Shaping a nanobody against the UPF0102 protein AN477_22195

How does a binder grip a surface where greasy side chains sit among polar and charged ones, spread over strands, helices and loops? It must cover the nonpolar groups without leaving buried polar ones short of partners. Our target, the UPF0102 protein AN477_22195 from Alicyclobacillus, poses this problem to a nanobody. Every structure here, and every gain or loss in binding, is computed rather than measured.

Target sequence: MNDRQLLGRAGEEFVERYLGSCLGWNIVSRNWRCAAGELDLVAIEHECLVIVEVRTRRGIETGRAVEAVDRKKLRQLYRVIPFFLAAFQSLSQLPLRLDVVALHIEHWTVQELTHVRNALILDLLYS

Starting nanobody: QVQLQESGGGLVQAGGSLRLSCAASGTISSIEIMGWYRQAPGKEREFVATIYPKGTTIYADSVKGRFTISRDNAKNTVYLQMNSLKPEDTAVYYCAVGRLGSGTGEGNYQYWGQGTQVTVSS

The two are predicted to dock like this:
């Protein structure tokens, strides 16, 4: 496993602990995959199903990680979510939301965590 | 491996109550999520209730307000309190347990019980 893969996995593990231990959310799924793509984390906050996209950046030249959720990624998420709900039918009636959790990592240490709630329409808001 | 033993089923008149229990044994670390499903004759198995590790409960619309899921983590047991029972609740009830993030679909539930019959007469 190369450094980029290790950083991504470490970032997702960090975010899972943040959501579960700090926010008290119920984690539903980790790294769920289907033919259409994958979901990093899925959780429940109260009675809301939250798809959590995890972004990690390192180095001094890192931009704002939250802006890395582009139109292509959103289209991929739209294709994957129906497969997830079909596979988790007990959750299909819950309100659904997309959050982004962005990490700035240097020397294998999280320097900054930014949690953007309800990021599903981020592009539409800046049109 | 995890073994599940359901109990508490039986025959009851409409309007009555039953409490189902499901005790889990074996590899306890494999148990994070617990739930109940049911299957009536000639119908597909359907979701009834789920309880997550942090205490969130999810119910099928058809049982909300009448059924309550709870768990006793010390005994690794999940319960379903069924009140105001209707003939439409007649089914075999299955408990299910599993780890989060395992399997596909409702495949978070890796282990399923043999089922217990609930019959509600009018």
């Amino acid at each position: 496993m190369n450094d980029r893969q290790l950083l991504g996995r470490a970032g997702e593990e960090f975010v899972e602990r943040y959501l579960g231990s700090c926010l008290g959310w119920n984690i539903v799924s980790r790294n769920w995959r289907c033919a259409a793509g994958e979901l990093d984390l899925v959780a429940i906050e109260h009675e809301c199903l939250v798809i959590v996209e995890v972004r990690t950046r390192r180095g001094i030249e890192t931009g704002r990680a939250v802006e890395a959720v582009d139109r292509k990624k959103l289209r991929q998420l739209y294709r994957v979510i129906p497969f997830f709900l079909a596979a988790f039918q007990s959750l299909s009636q819950l309100p659904l939301r997309l959050d982004v959790v962005a990490l700035h990592i240097e020397h294998w240490t999280v320097q900054e965590l930014t949690h953007v709630r309800n990021a599903l329409i981020l592009d539409l808001l800046y049109s | 491996q995890v073994q599940l033993q359901e109990s508490g089923g039986g025959l009851v008149q409409a309007g009555g109550s039953l409490r189902l229990s499901c005790a889990a044994s074996g590899t306890i670390s494999s148990i994070e999520i617990m739930g109940w499903y049911r299957q009536a004759p000639g119908k597909e198995r359907e979701f009834v209730a789920t309880i997550y590790p942090k205490g969130t409960t999810i119910y099928a619309d058809s049982v909300k307000g009448r059924f309550t899921i709870s768990r006793d983590n010390a005994k690794n047991t999940v319960y379903l309190q069924m009140n105001s029972l209707k003939p439409e609740d007649t089914a075999v009830y299955y408990c299910a347990v599993g780890r989060l993030g395992s399997g596909t679909g409702e495949g978070n539930y890796q282990y399923w019980g043999q089922g217990t019959q609930v019959t509600v007469s009018s």

Residues are numbered sequentially along each chain, not by an antibody scheme. All mutations are in the binder, and each mutant is built on, and compared with, the best design so far.

1. We begin in CDR3, where G101 shares a backbone hydrogen bond with target V28 and G105 only grazes target W32, A87 and F88. What do G101D and G105A do to the predicted strength of the complex? They strengthen it greatly, and both are kept. D101 has no stable partner, but A105 bonds backbone to backbone with target A87 and rests against F88, while binder G103 gains a bond to target W32. Alanine's methyl may steady the loop, though the pair shares the credit.

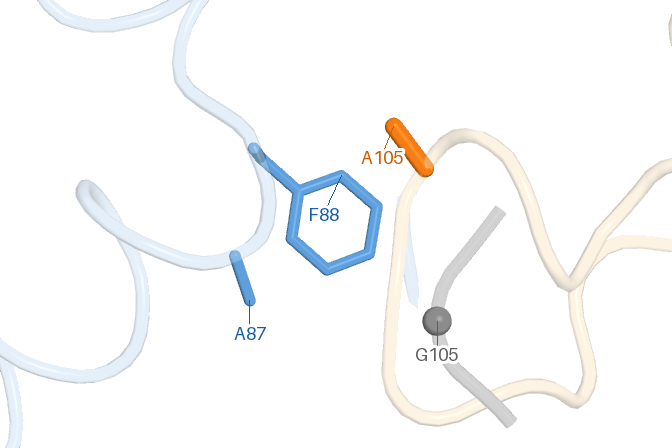
G105A beside target A87 and F88, with the old side chain gray, the new one orange and target residues blue. Only one of the repeated predictions is pictured each time, with dashes for its possible hydrogen bonds; some don't hold up in repeat predictions, and the text doesn't count them.

2. E32 in CDR1 forms a salt bridge with target R30, and Y52 in CDR2 lies against target N26 and V28. Suppose E32N and Y52F were present: would we predict a poorer binder? Yes, a far poorer one, with no reliable docking arrangement. Asparagine gives up the charge that pairs with arginine, a plausible cost, but the missing tyrosine hydroxyl could matter too.

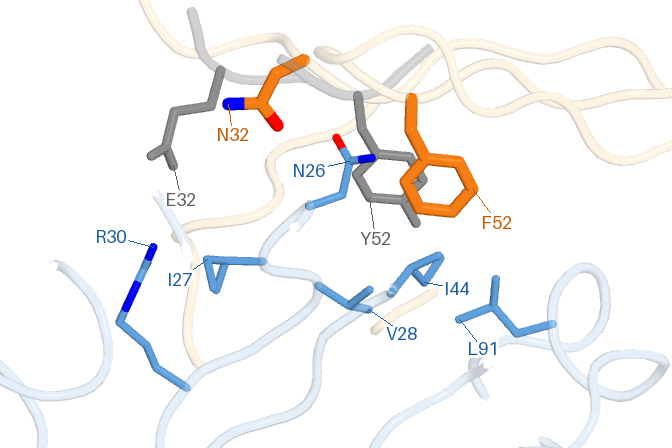
Y52F and E32N near target N26, V28, R30 and I44.

3. In CDR2, P53 just brushes target N26, while K54 touches target G20 and N26 and hydrogen-bonds to both. If we introduce P53N and K54R, should we expect improvement? Yes, improvement is expected, and we carry both forward. N53 stays peripheral. R54 keeps both bonds and now lies against target G20 and G24, and binder G55 gains a backbone bond to N26. Arginine's broad tip may suit this exposed backbone, or removing proline may let the loop settle.

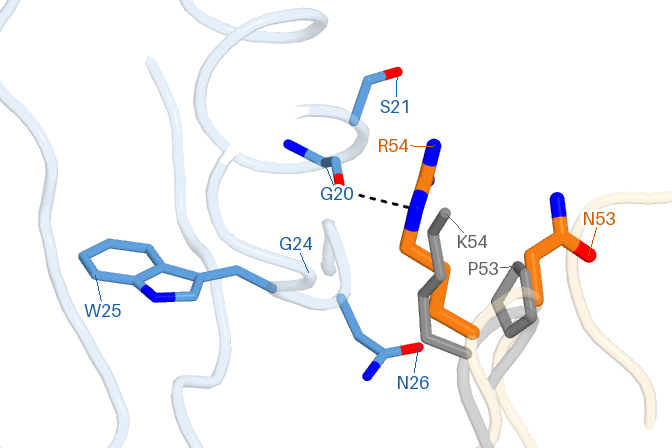
K54R and P53N near target G20, G24 and N26.

4. R54 now holds target G20, G24 and N26, and A105 holds target A87 and F88. What do R54F and A105G do to the modelled complex? They weaken it severely, leaving no dependable placement. Phenylalanine cannot donate a side-chain hydrogen bond and glycine has no methyl, so two footholds may fail together.

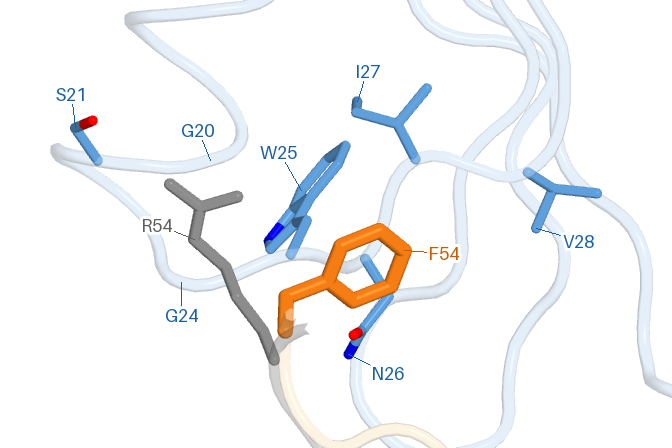
R54F near target G20, G24 and N26.

5. Now leave A105 alone and pair R54F, at that same G20 contact, with S102G in CDR3, where serine scarcely meets target W32 and F88. Would the predicted binding be poorer? Yes, much poorer, again without a credible docking. Suspicion falls on R54F, common to both mutants, although a new glycine could also loosen CDR3.

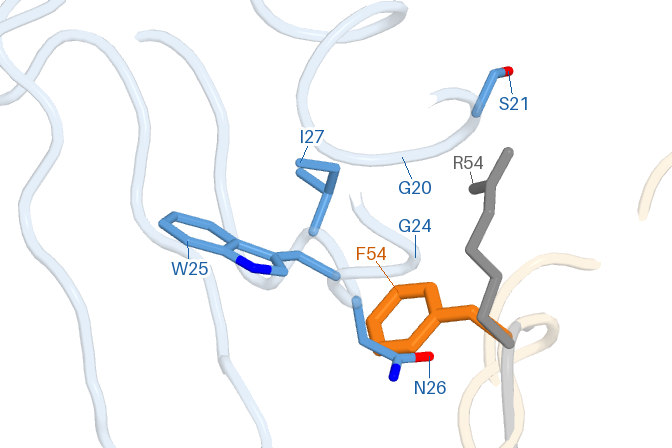
R54F alongside target G20, S21, G24 and N26.

6. Y52 rests on target N26 and V28, and L100 in CDR3 covers target I27 and V28. Should we expect Y52W and L100V to improve the binder? No, expect a decline. W52 additionally reaches target I44. V100 trades target I27 for S29 and makes a backbone bond to R30, while binder G55 loses its bond to N26. The larger ring may displace CDR2, or valine may cover the strand less well.

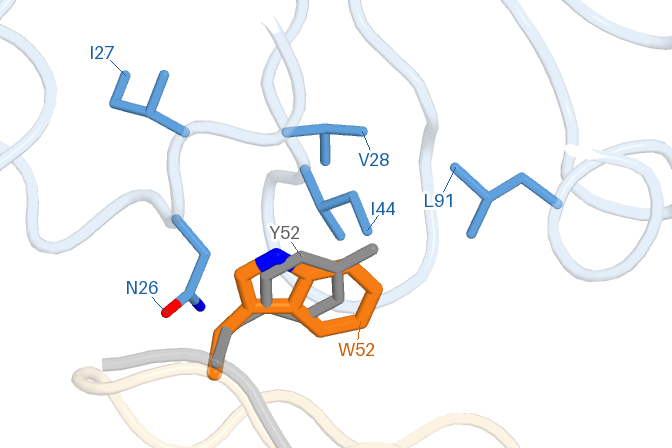
Y52W beside target N26, V28 and I44.

7. The backbone of G103 bonds to target W32, and A105 sits on target A87 and F88. What do G103L and A105R do to the computed strength of the complex? They weaken it. L103 finds no lasting partner, and R105 merely leans on A87. Binder T104 and E106 take over the backbone bonds to W32 and A87, suggesting that the loop shifts to accommodate the bulk.

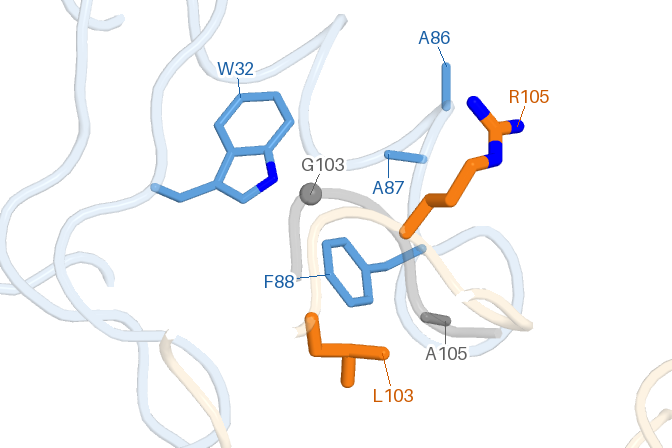
A105R and G103L near target W32, A87 and F88.

8. Binder E32 pairs with target R30 but also lies near the like-charged target E16, while R54 bonds to target G20 and N26. Suppose E32W and R54V were present: would modelled binding suffer? Yes, it would. The nanobody docks differently, with its tryptophan on target Y78, I81 and P82 and its valine on target R79, P82 and F83. Replacing two charged anchors with greasy groups probably favors this other patch.

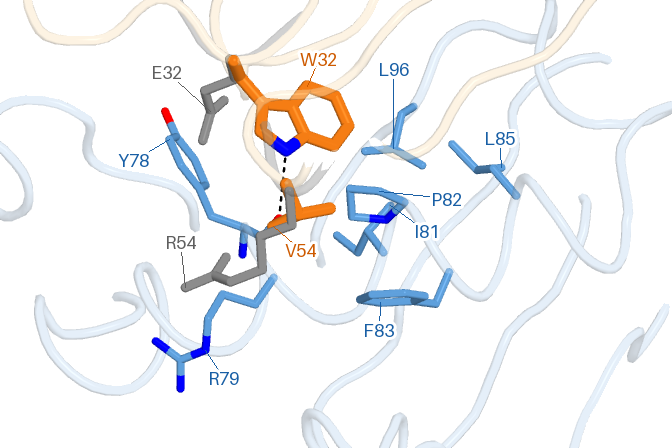
R54V and E32W near target Y78, R79, I81, P82 and F83.

9. G55 offers a backbone bond to target N26, and A105 nestles against target F88 while bonding to A87. With G55Y and A105F, should we expect a better binder? No, expect a steep decline, with no trustworthy arrangement of the complex. Either ring could crowd a close backbone approach.

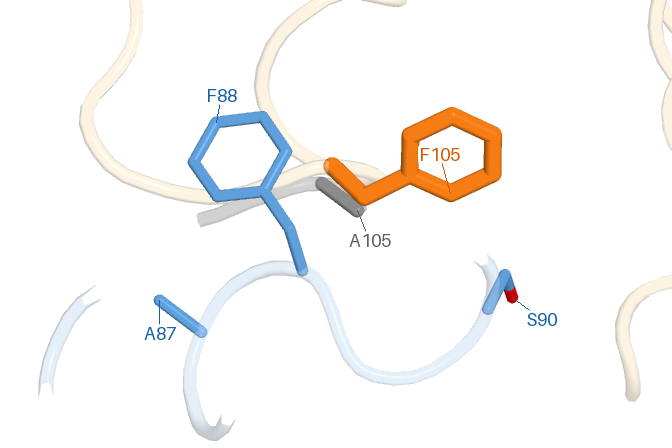
A105F near target A87, F88 and S90.

10. Like A105, T104 faces target A87 and F88, though it hardly touches them. What do T104N and A105V do to predicted binding? They weaken it. N104 takes over binder G103's bond to target W32. V105 only touches A87, ceding the backbone bond and the F88 contact to binder E106. Even valine may be too large for alanine's seat.

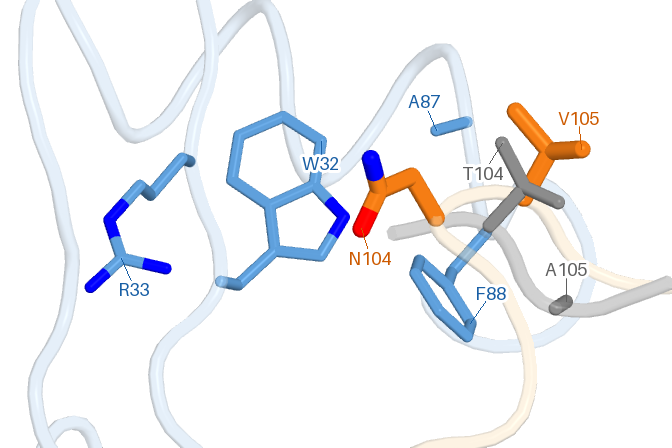
A105V and T104N near target W32, A87 and F88.

11. R54 donates a hydrogen bond to the backbone of target G20, while R99 in CDR3 sits near the like-charged target R30. Would R54N and R99K make a poorer binder in the model? Yes, far poorer, and no convincing complex emerges. Asparagine can donate bonds but may be too short to reach, while lysine leaves the charge at 99 unchanged.

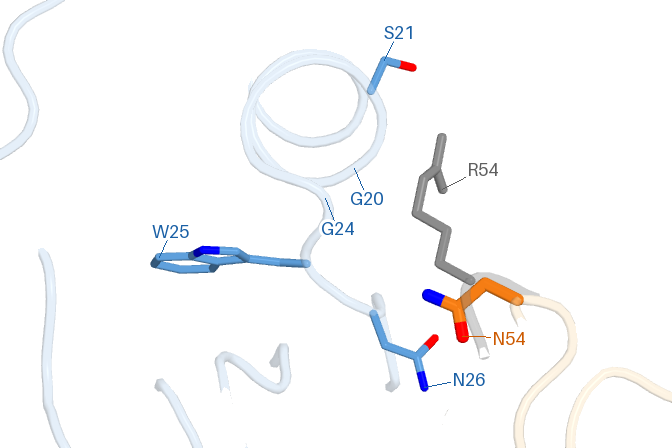
R54N near target G20, G24 and N26.

12. Take R54 again, with its hold on target G20 and N26, along with N108 in CDR3, which skims target V28 and F88. Should we expect R54Q and N108I to help? No, expect a sharp decline, with the docking unresolved. Glutamine is longer than asparagine but still neutral, so position 54 may need both reach and charge. Losing the polar amide at 108 could also contribute.

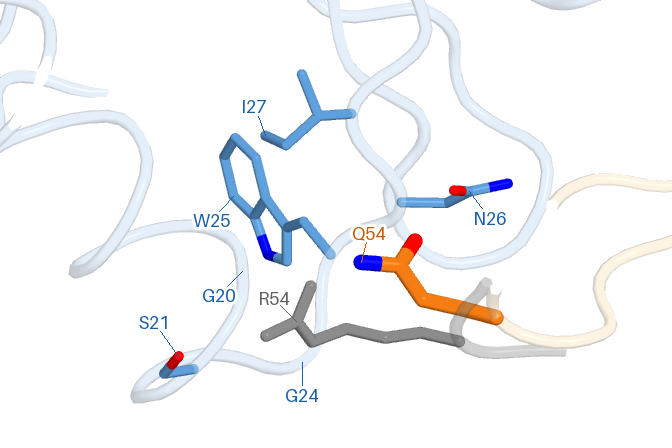
R54Q near target G20, G24 and N26.

13. Return to G103, bonded to target W32, and A105, seated on target A87 and F88. What do G103Y and A105I do to the predicted complex? They weaken it greatly. Y103 lies against target R33 without the W32 bond, and I105 retains only a touch on A87. Binder E32 and R99 escape their like-charged neighbors, but that apparently cannot repay the lost backbone bonds.

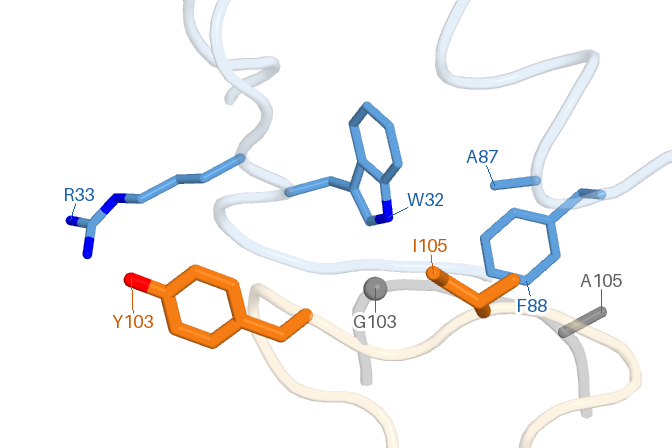
G103Y and A105I near target W32, R33, A87 and F88.

14. L100 covers target I27 and V28, and D101 has no consistent partner. Suppose L100P and D101G were present: would we predict a poorer binder? No, a better one, and both are kept. P100 preserves the packing and adds a backbone bond to target R30, while G101 bonds through its backbone to target S29 and R30. Binder R99 gains a salt bridge with target E16, although G55 and G103 lose their bonds. Rigid proline beside flexible glycine plausibly fits the loop to the strand.

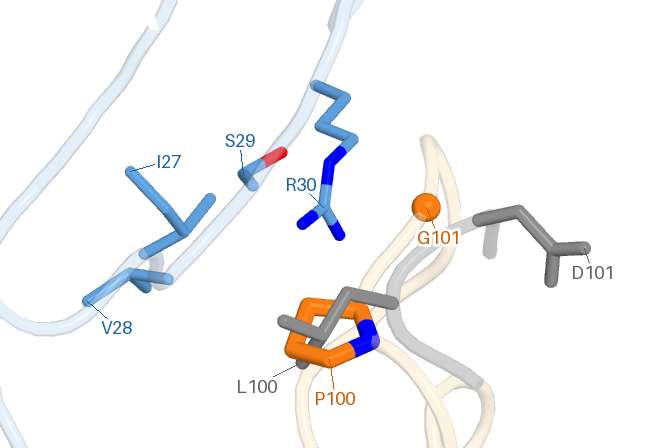
L100P and D101G along target I27, V28, S29 and R30.

15. P100 now grips target I27, V28 and R30, and R54 still holds target G20, G24 and N26. If we introduce R54G and P100L, should we expect improvement? No, expect a large decline. The nanobody docks differently, with G54 unengaged and L100 on target Y78, I81, P82 and L96. Leucine served at the original site earlier, so the missing arginine is the likelier cause.

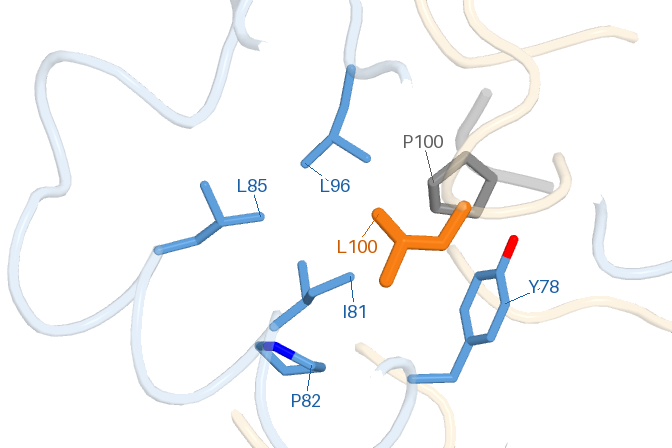
P100L near target Y78, I81, P82 and L96.

The best design overall is mutant 14, which carries P53N, K54R, L100P and G105A, with its original G101 restored. It is predicted to bind far better than the starting nanobody, and its interface is modelled with confidence.

Final nanobody: QVQLQESGGGLVQAGGSLRLSCAASGTISSIEIMGWYRQAPGKEREFVATIYNRGTTIYADSVKGRFTISRDNAKNTVYLQMNSLKPEDTAVYYCAVGRPGSGTAEGNYQYWGQGTQVTVSS

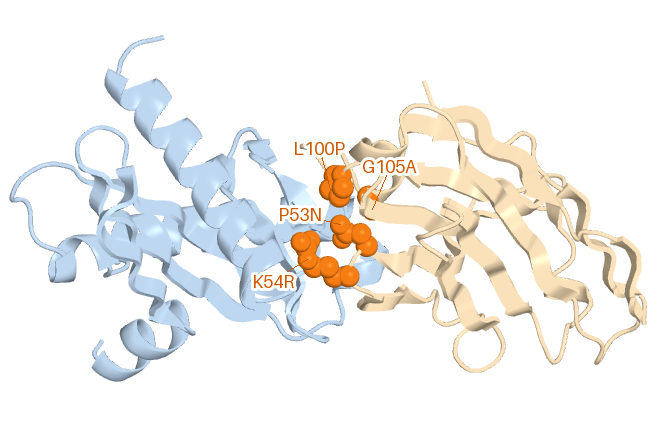
The final complex, with the target pale blue, the binder pale orange and side chains that differ from the start as orange spheres.

So what does this target want? Since mutations always came in pairs, each preference is an inference. The predictions favor a long, basic side chain at binder position 54, especially arginine, to reach the backbone of target G20. They favor alanine at 105, small enough to touch target F88 while bonding to A87, and proline followed by glycine at 100 and 101, along target I27 to R30.

Around these, binder Y52 supplies a ring against target N26, V28 and I44, while binder E32 and R99 supply opposite charges to target R30 and E16 respectively. The predictions argue against neutral replacements at 54, bulk at 55, 103 or 105, and losing the acid at 32. Throughout, they tend to reward a close fit to the target's backbone over larger side chains.